# Side-chain swaps in a minibinder against a sponge death domain protein

The target was a death domain-containing protein from *Amphimedon queenslandica*.

Target sequence: MSTVRRRVFLLGINQLRLVRDVLKESNFIDAKWFDLGVELDLPYPQLKNIEDTYVNNPSRCLRECLSLWLTSANNCTWESLASALERMNQKPAATYGVPFESKLKL

Starting binder sequence: QEEEEVEQIEILLRFLPRRVSFGQLRRIFNIFVRNAPRRVRRILLRKRPPIFAAFARARAANGAEEEEEEEQ

Predicted structure:
């Protein structure tokens, strides 16, 4: 069937808890929240504000970072999150020519 | 929209082999199922076998890559 559903499924703030739960089960380290924000292309000044506001609470910083992403970014998709996580785990140079470009189903 | 949501979830799960065990994959899959609307849940459950099979294949490929350095 050629029923075309546009790729319009975007995560929003209503999925914040879901995203947090998935990250928790993925062994995400809350202290790495700033790096995640950078890989999600969030504005540095806003990441810095979060850092300065919740210095002793990395879990809260992560929550605020994800809230910022879900409310301000244009491509809040599971694909974007997955790509950001992958970049955090690997220097892009080390993943040269890997299945990324051959994986067009994304 | 339900079909697109499932496709996005599948994409995320295919990126996980470097980060999680099979046990964790199962828990993450169940998080998606638990939080999904009924139609999305039904589609996810139908696709579970191929999703988990793809995960196993990707882990085998990753294991071959990482055995040389880190374990020492």
């Amino acid at each position: 069937m050629s029923t075309v559903r546009r790729r319009v499924f975007l995560l929003g703030i209503n999925q914040l808890r879901l995203v947090r739960d998935v990250l928790k089960e993925s062994n995400f380290i809350d202290a790495k929240w700033f790096d995640l924000g950078v890989e999600l292309d969030l504005p540095y000044p806003q990441l810095k504000n979060i850092e300065d506001t919740y210095v002793n609470n990395p879990s809260r910083c992560l929550r605020e970072c994800l809230s910022l992403w879900l409310t301000s970014a244009n491509n809040c998709t599971w694909e974007s999150l997955a790509s950001a996580l992958e970049r955090m785990n690997q220097k892009p140079a080390a993943t040269y020519g890997v299945p990324f470009e051959s994986k067009l189903k994304l | 929209q339900e079909e697109e949501e499932v496709e996005q979830i599948e994409i995320l799960l295919r990126f996980l082999p470097r980060r999680v065990s099979f046990g964790q994959l199962r828990r993450i899959f169940n998080i998606f199922v638990r939080n999904a609307p009924r139609r999305v849940r039904r589609i996810l459950l139908r696709k579970r076998p191929p999703i988990f099979a793809a995960f196993a294949r990707a882990r085998a490929a990753n294991g071959a890559e990482e055995e040389e350095e880190e374990e020492q």

Nothing here was measured in the lab: all structures and binding effects are computational predictions.

## Trial 1: E3K and I28S

The E3K/I28S variant, set against the starting baseline, was predicted to be a far weaker binder. Ile28, on the binder's second helix, had rested against target Glu25 and Ser26, while binder Glu3 had no lasting contact. The variant could not be placed reliably on the target. Small, polar serine may have removed useful packing, although the charge reversal could also have mattered.

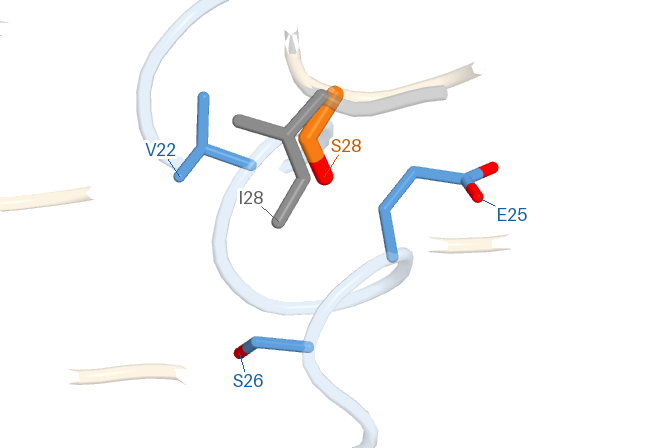
I28S beside target Val22, Glu25 and Ser26, with the old side chain in gray, the new one in orange and target residues in blue. Only one of the repeated predictions is pictured each time, with dashes for its possible hydrogen bonds; the text follows the consensus of the predictions, so the two can differ.

## Trial 2: E3Q and F32Y

With E3Q and F32Y, predicted binding weakened sharply. Binder Phe32, also on the second helix, had nestled against target Leu18, Val22 and Trp78, whereas position 3 lay outside the interface. No dependable pose emerged for the variant. Tyrosine adds only a hydroxyl, but burying that group among greasy side chains may be costly without a hydrogen-bond partner.

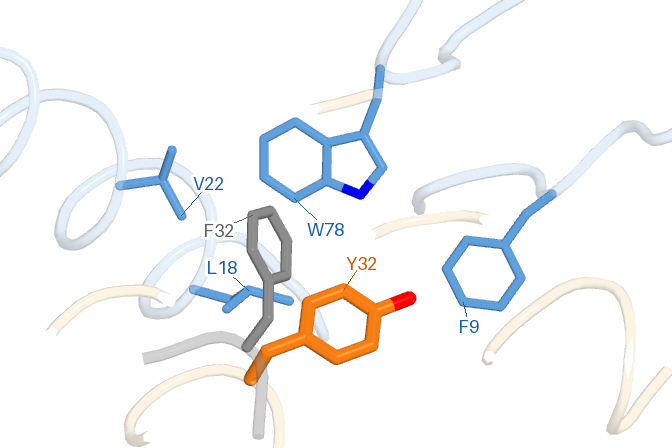
F32Y with target Phe9, Leu18, Val22 and Trp78.

## Trial 3: L16M and F32R

The L16M/F32R variant seemed, in the prediction, to bind far less strongly than the baseline. Binder Leu16 had only grazed target Ser26, so the likelier cause was putting a charged arginine where Phe32 had met a hydrophobic patch. The new pose was too uncertain to confirm this.

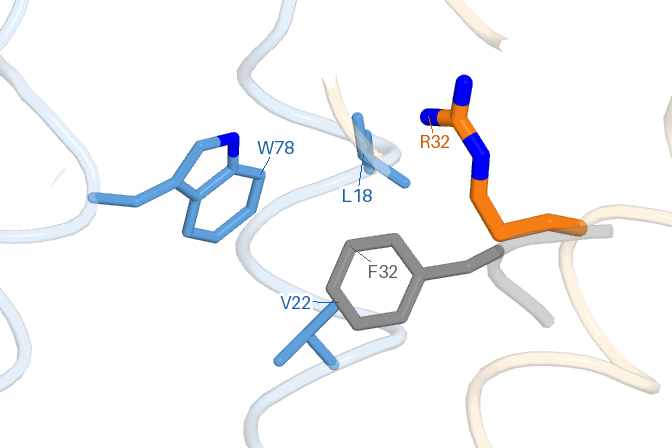
F32R with target Leu18, Val22 and Trp78.

## Trial 4: F15Y and I31L

Compared with the baseline, the F15Y/I31L variant was a stronger predicted binder. On the binder's second helix, Ile31 had touched target Asp21 and Glu25; leucine kept Asp21 and reached Val22 instead of Glu25. On the first helix, Phe15 had leaned on target Ala82 and Glu86, while tyrosine only brushed Glu86. Binder Arg19 also lost its hydrogen bond to target Asn89.

Leucine's more hydrophobic partner could explain the gain, but neither swap was tested alone. Both entered the new baseline.

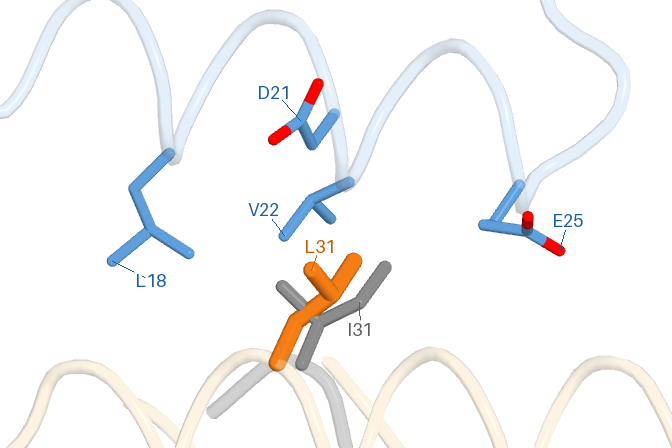
I31L with target Leu18, Asp21, Val22 and Glu25.

## Trial 5: E5R and Q24M

With E5R and Q24M, computed binding fell steeply. Binder position 5 stayed against target Phe9, and binder Leu31 gained contact with target Glu25. However, binder Gln24 had hydrogen-bonded to the target's Glu25 backbone and to Asn27, and methionine merely lay against Asn27. Losing the glutamine amide plausibly hurt, perhaps along with the reversed charge at position 5.

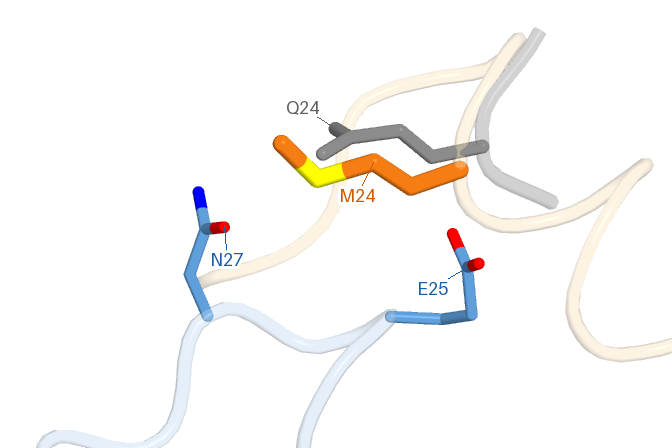
Q24M with target Glu25 and Asn27, the old binder laid onto the new pose.

## Trial 6: E5D and Q24D

The E5D/Q24D variant appeared to bind much less strongly than the baseline when modelled. Its placement was unreliable, leaving the new contacts unknown. Aspartate is shorter than either residue it replaced and cannot donate hydrogen bonds as binder Gln24 did. It would also bring negative charge near target Glu25.

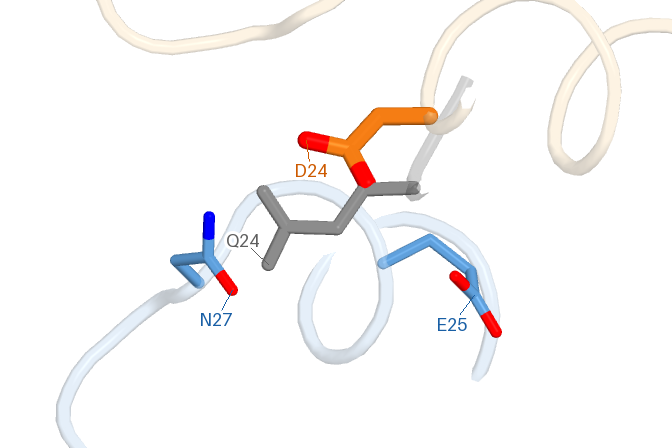
Q24D with target Glu25 and Asn27.

## Trial 7: E4A and L12F

The E4A/L12F variant, set against the baseline, was predicted to be a stronger binder. Leu12, on the binder's first helix, had touched target Trp78 and Ala82. Phenylalanine kept those and extended to Val22, Leu81 and Leu85, suggesting that the ring filled a hydrophobic pocket that leucine had left partly empty.

Trimming binder Glu4 to alanine preserved contact with target Val8 but gave up Phe9. Binder Gln8 also left target Phe9, trading a hydrogen bond to that backbone for one to the backbone of Glu79, and binder Ile28 lost touch with target Val22. The filled pocket is an appealing explanation, though the swaps came as a pair. Both were carried forward.

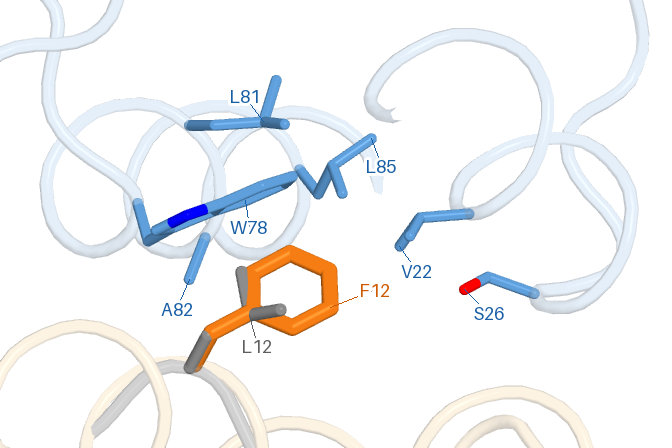
L12F with target Val22, Ser26, Trp78, Leu81, Ala82 and Leu85, the old binder laid onto the new pose.

## Trial 8: R18P and P37S

With R18P and P37S, predicted binding weakened. Both positions sat in binder loops. Arg18 had only skimmed target Glu86 in this baseline, and proline made no lasting contact; position 37 made none before or after. Nearby, binder Arg19 lost its backbone hydrogen bond to target Asn27, and binder Val20 came away from target Ser26. Proline restricts the backbone, so it may have bent this loop out of a useful shape.

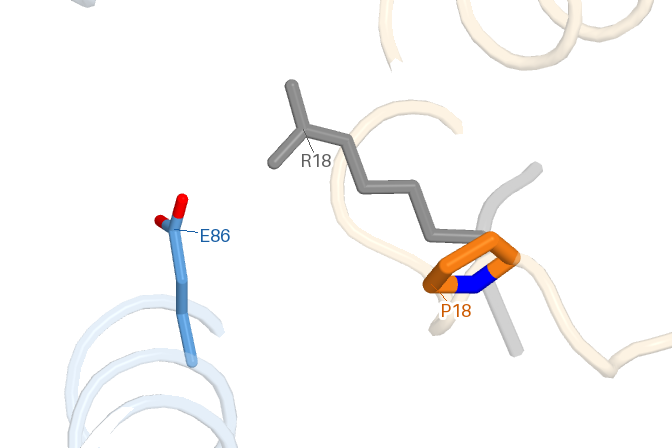
R18P with target Glu86.

## Trial 9: Y15V and I28R

The Y15V/I28R variant seemed to bind far less strongly than the baseline in the computation. Binder Tyr15 by now rested on target Ala82 and Glu86, and valine kept both. Binder Arg28 still met target Glu25, but replaced isoleucine's packing against Ser26 with a hydrogen bond.

Around it, the binder lost the Arg19 bond to target Asn27, the Val20 contact with target Ser26 and the Gln24 bond to the target's Glu25 backbone. The long arginine may have crowded its neighbours, costing more than its new bond offered.

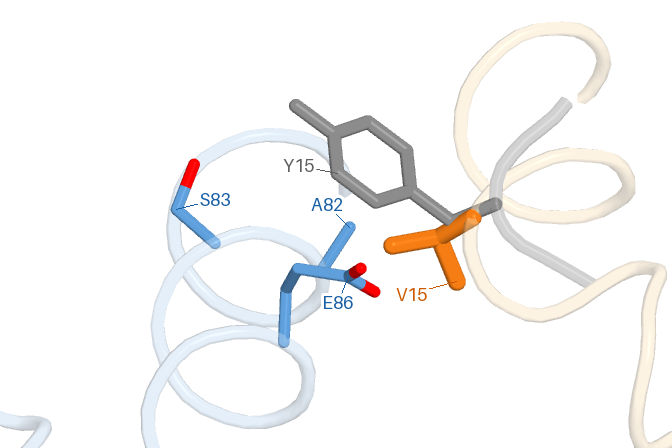
Y15V with target Ala82, Ser83 and Glu86.

## Trial 10: Q8Y and I11K

Next to the baseline, the Q8Y/I11K variant was a weaker predicted binder. On the binder's first helix, Lys11 retained isoleucine's contact with target Glu79 and added a salt bridge. Binder Tyr8 lay against target Phe9, Thr77 and Glu79, but lacked glutamine's hydrogen bonds to the Trp78 and Glu79 backbone. The added charge pair apparently could not make up for those bonds.

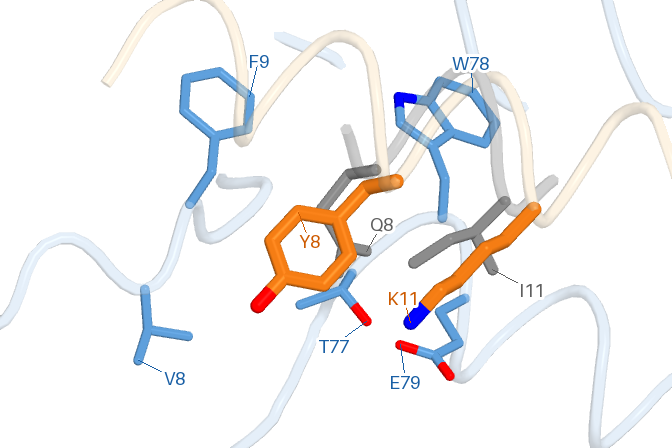
Q8Y and I11K with target Val8, Phe9, Thr77, Trp78 and Glu79.

## Trial 11: I28V and E65P

With I28V and E65P, modelled binding declined. Valine, one carbon smaller than binder Ile28, still touched target Glu25 but no longer reached Ser26. Binder Gln24 lost its bond to the target's Glu25 backbone, while binder Leu31 picked up contact with that residue. Position 65, in a binder loop, had no lasting contact in either form, making valine the likelier cause.

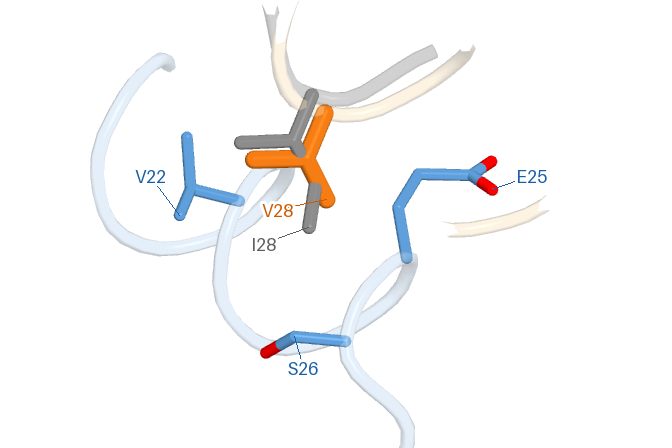
I28V with target Val22, Glu25 and Ser26.

## Trial 12: I28V and R38P

The prediction suggested that the I28V/R38P variant bound less strongly than the baseline. The same changes recurred at binder positions 24, 28 and 31. In addition, binder Tyr15 parted from target Glu86, and binder Arg19 lost its bond to target Asn27.

Position 38 stayed off the interface, though proline could have disturbed the binder's third helix. Similar losses with different partner swaps strengthen the inference that position 28 needed isoleucine's reach.

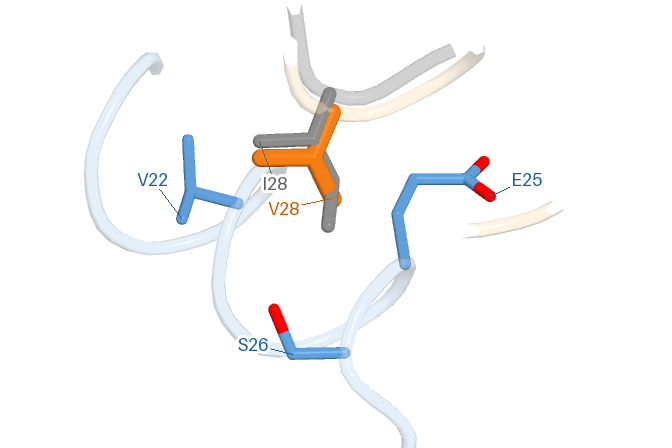
I28V beside target Val22, Glu25 and Ser26.

## Trial 13: I9V and F12L

The I9V/F12L variant, set against the baseline, was predicted to be a much weaker binder. Back as leucine, binder position 12 kept only Trp78 from the target pocket, and binder Val9 lost isoleucine's faint touch on that same residue. The binder shifted, bringing its Phe32 against target Leu18 and breaking the bond from its Arg19 to target Asn27. This supports the value of a ring at position 12, although I9V may have contributed.

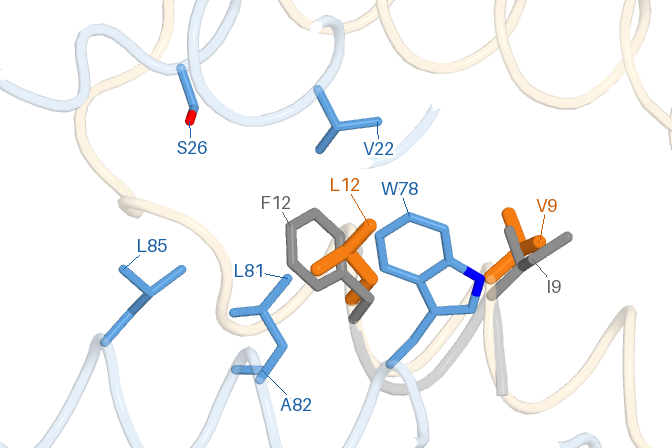
F12L and I9V with target Val22, Ser26, Trp78, Leu81, Ala82 and Leu85.

## Trial 14: A4Y and F32N

With A4Y and F32N, predicted binding dropped heavily. Binder Ala4 had sat against target Val8, and binder Phe32 against target Val22 and Trp78. No trustworthy arrangement was found for the variant. Small, polar asparagine probably covered the hydrophobic patch poorly, and tyrosine may have been too bulky at position 4.

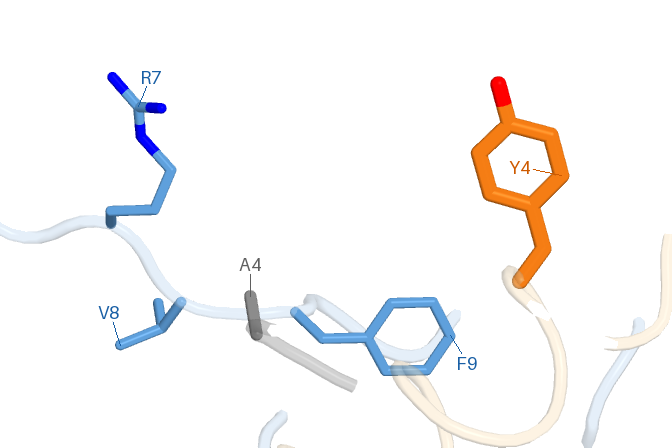
A4Y with target Arg7, Val8 and Phe9, the variant laid onto the earlier design's pose.

## Trial 15: R27V and F32I

As modelled, the R27V/F32I variant appeared to bind far less strongly than the baseline. On the binder's second helix, Val27 still touched target Glu25 but could not form arginine's salt bridge. Binder Ile32 kept target Trp78 and lost Val22.

The pose moved too. Binder Gln8 lost its bonds to the target's Trp78 and Glu79 backbone, and new contacts, including a hydrogen bond from binder Glu5 to the target's Phe9 backbone, apparently did not compensate. Hydrophobicity alone may not suffice at position 32, but the missing salt bridge clouds that reading.

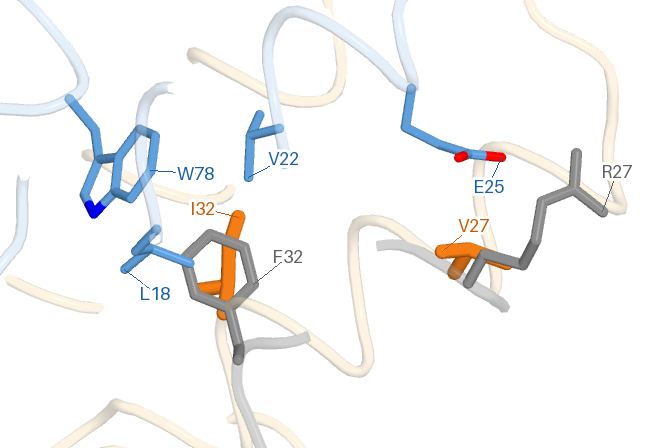
F32I and R27V with target Leu18, Val22, Glu25 and Trp78.

## Trial 16: E5Y and Q8H

Against the baseline, the E5Y/Q8H variant was a weaker predicted binder. Binder Tyr5 met target Phe9 just as glutamate had. Binder His8 retained only target Thr77, losing glutamine's packing with Trp78 and its bonds to the Trp78 and Glu79 backbone. As with tyrosine, a rigid ring seemed unable to stand in for the flexible amide.

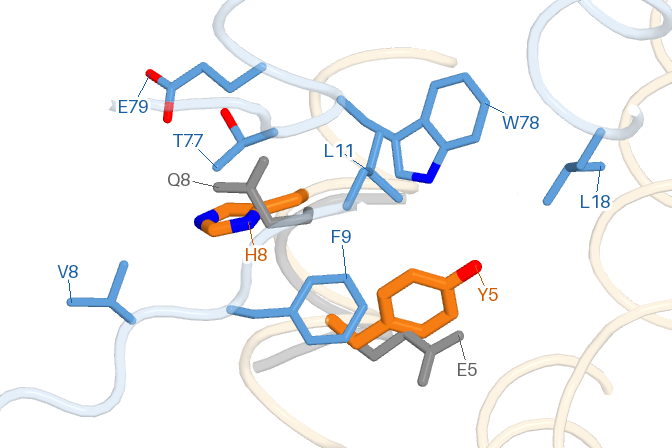
Q8H and E5Y with target residues including Phe9, Thr77, Trp78 and Glu79.

## The final design: E4A, L12F, F15Y and I31L

The best design was the baseline established in trial 7, which included the swaps from trial 4. It was predicted to bind far more strongly than the starting design, and its interface was modelled with confidence.

Final binder sequence: QEEAEVEQIEIFLRYLPRRVSFGQLRRIFNLFVRNAPRRVRRILLRKRPPIFAAFARARAANGAEEEEEEEQ

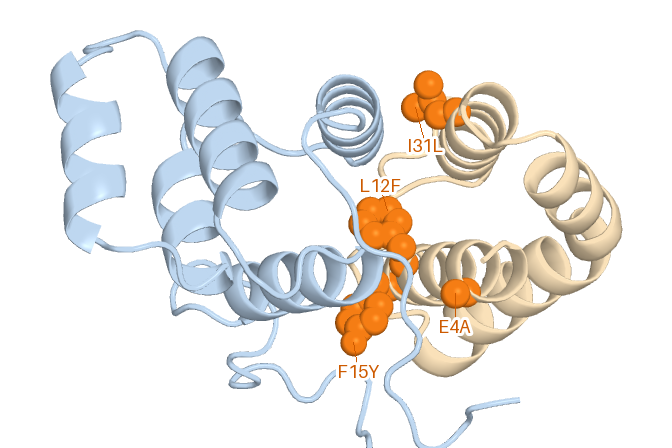
The final complex, with the target in pale blue, the binder in pale orange and side chains that differ from the start as orange spheres.

## What this target wants from a binder

Because swaps came in pairs, preferences at single positions are inferences. Above all, the predictions favor hydrophobic coverage around target Val22 and Trp78. Binder Phe12 filled the pocket extending to target Leu81, Ala82 and Leu85, while binder Phe32 and Leu31 covered the neighbouring surface. Every variant that replaced Phe32 fared far worse, whether the newcomer was aromatic, charged, polar or aliphatic.

Around that core, the predictions favor well-placed polar groups. Binder Gln8 bonded to the target's Trp78 and Glu79 backbone, binder Gln24 to the target's Glu25 backbone and Asn27, and binder Arg27 formed a salt bridge with target Glu25. Isoleucine suited binder position 28, against target Glu25 and Ser26, better than the smaller or charged alternatives tried. Binder Ala4 and Tyr15 were compatible with improved predicted binding, though their own contributions remain unclear.

The predictions argue against shrinking the core side chains, making them polar, replacing the bonding glutamines, or putting proline beside binder Arg19 and Val20. A new salt bridge or hydrogen bond did not rescue variants that gave up these established contacts.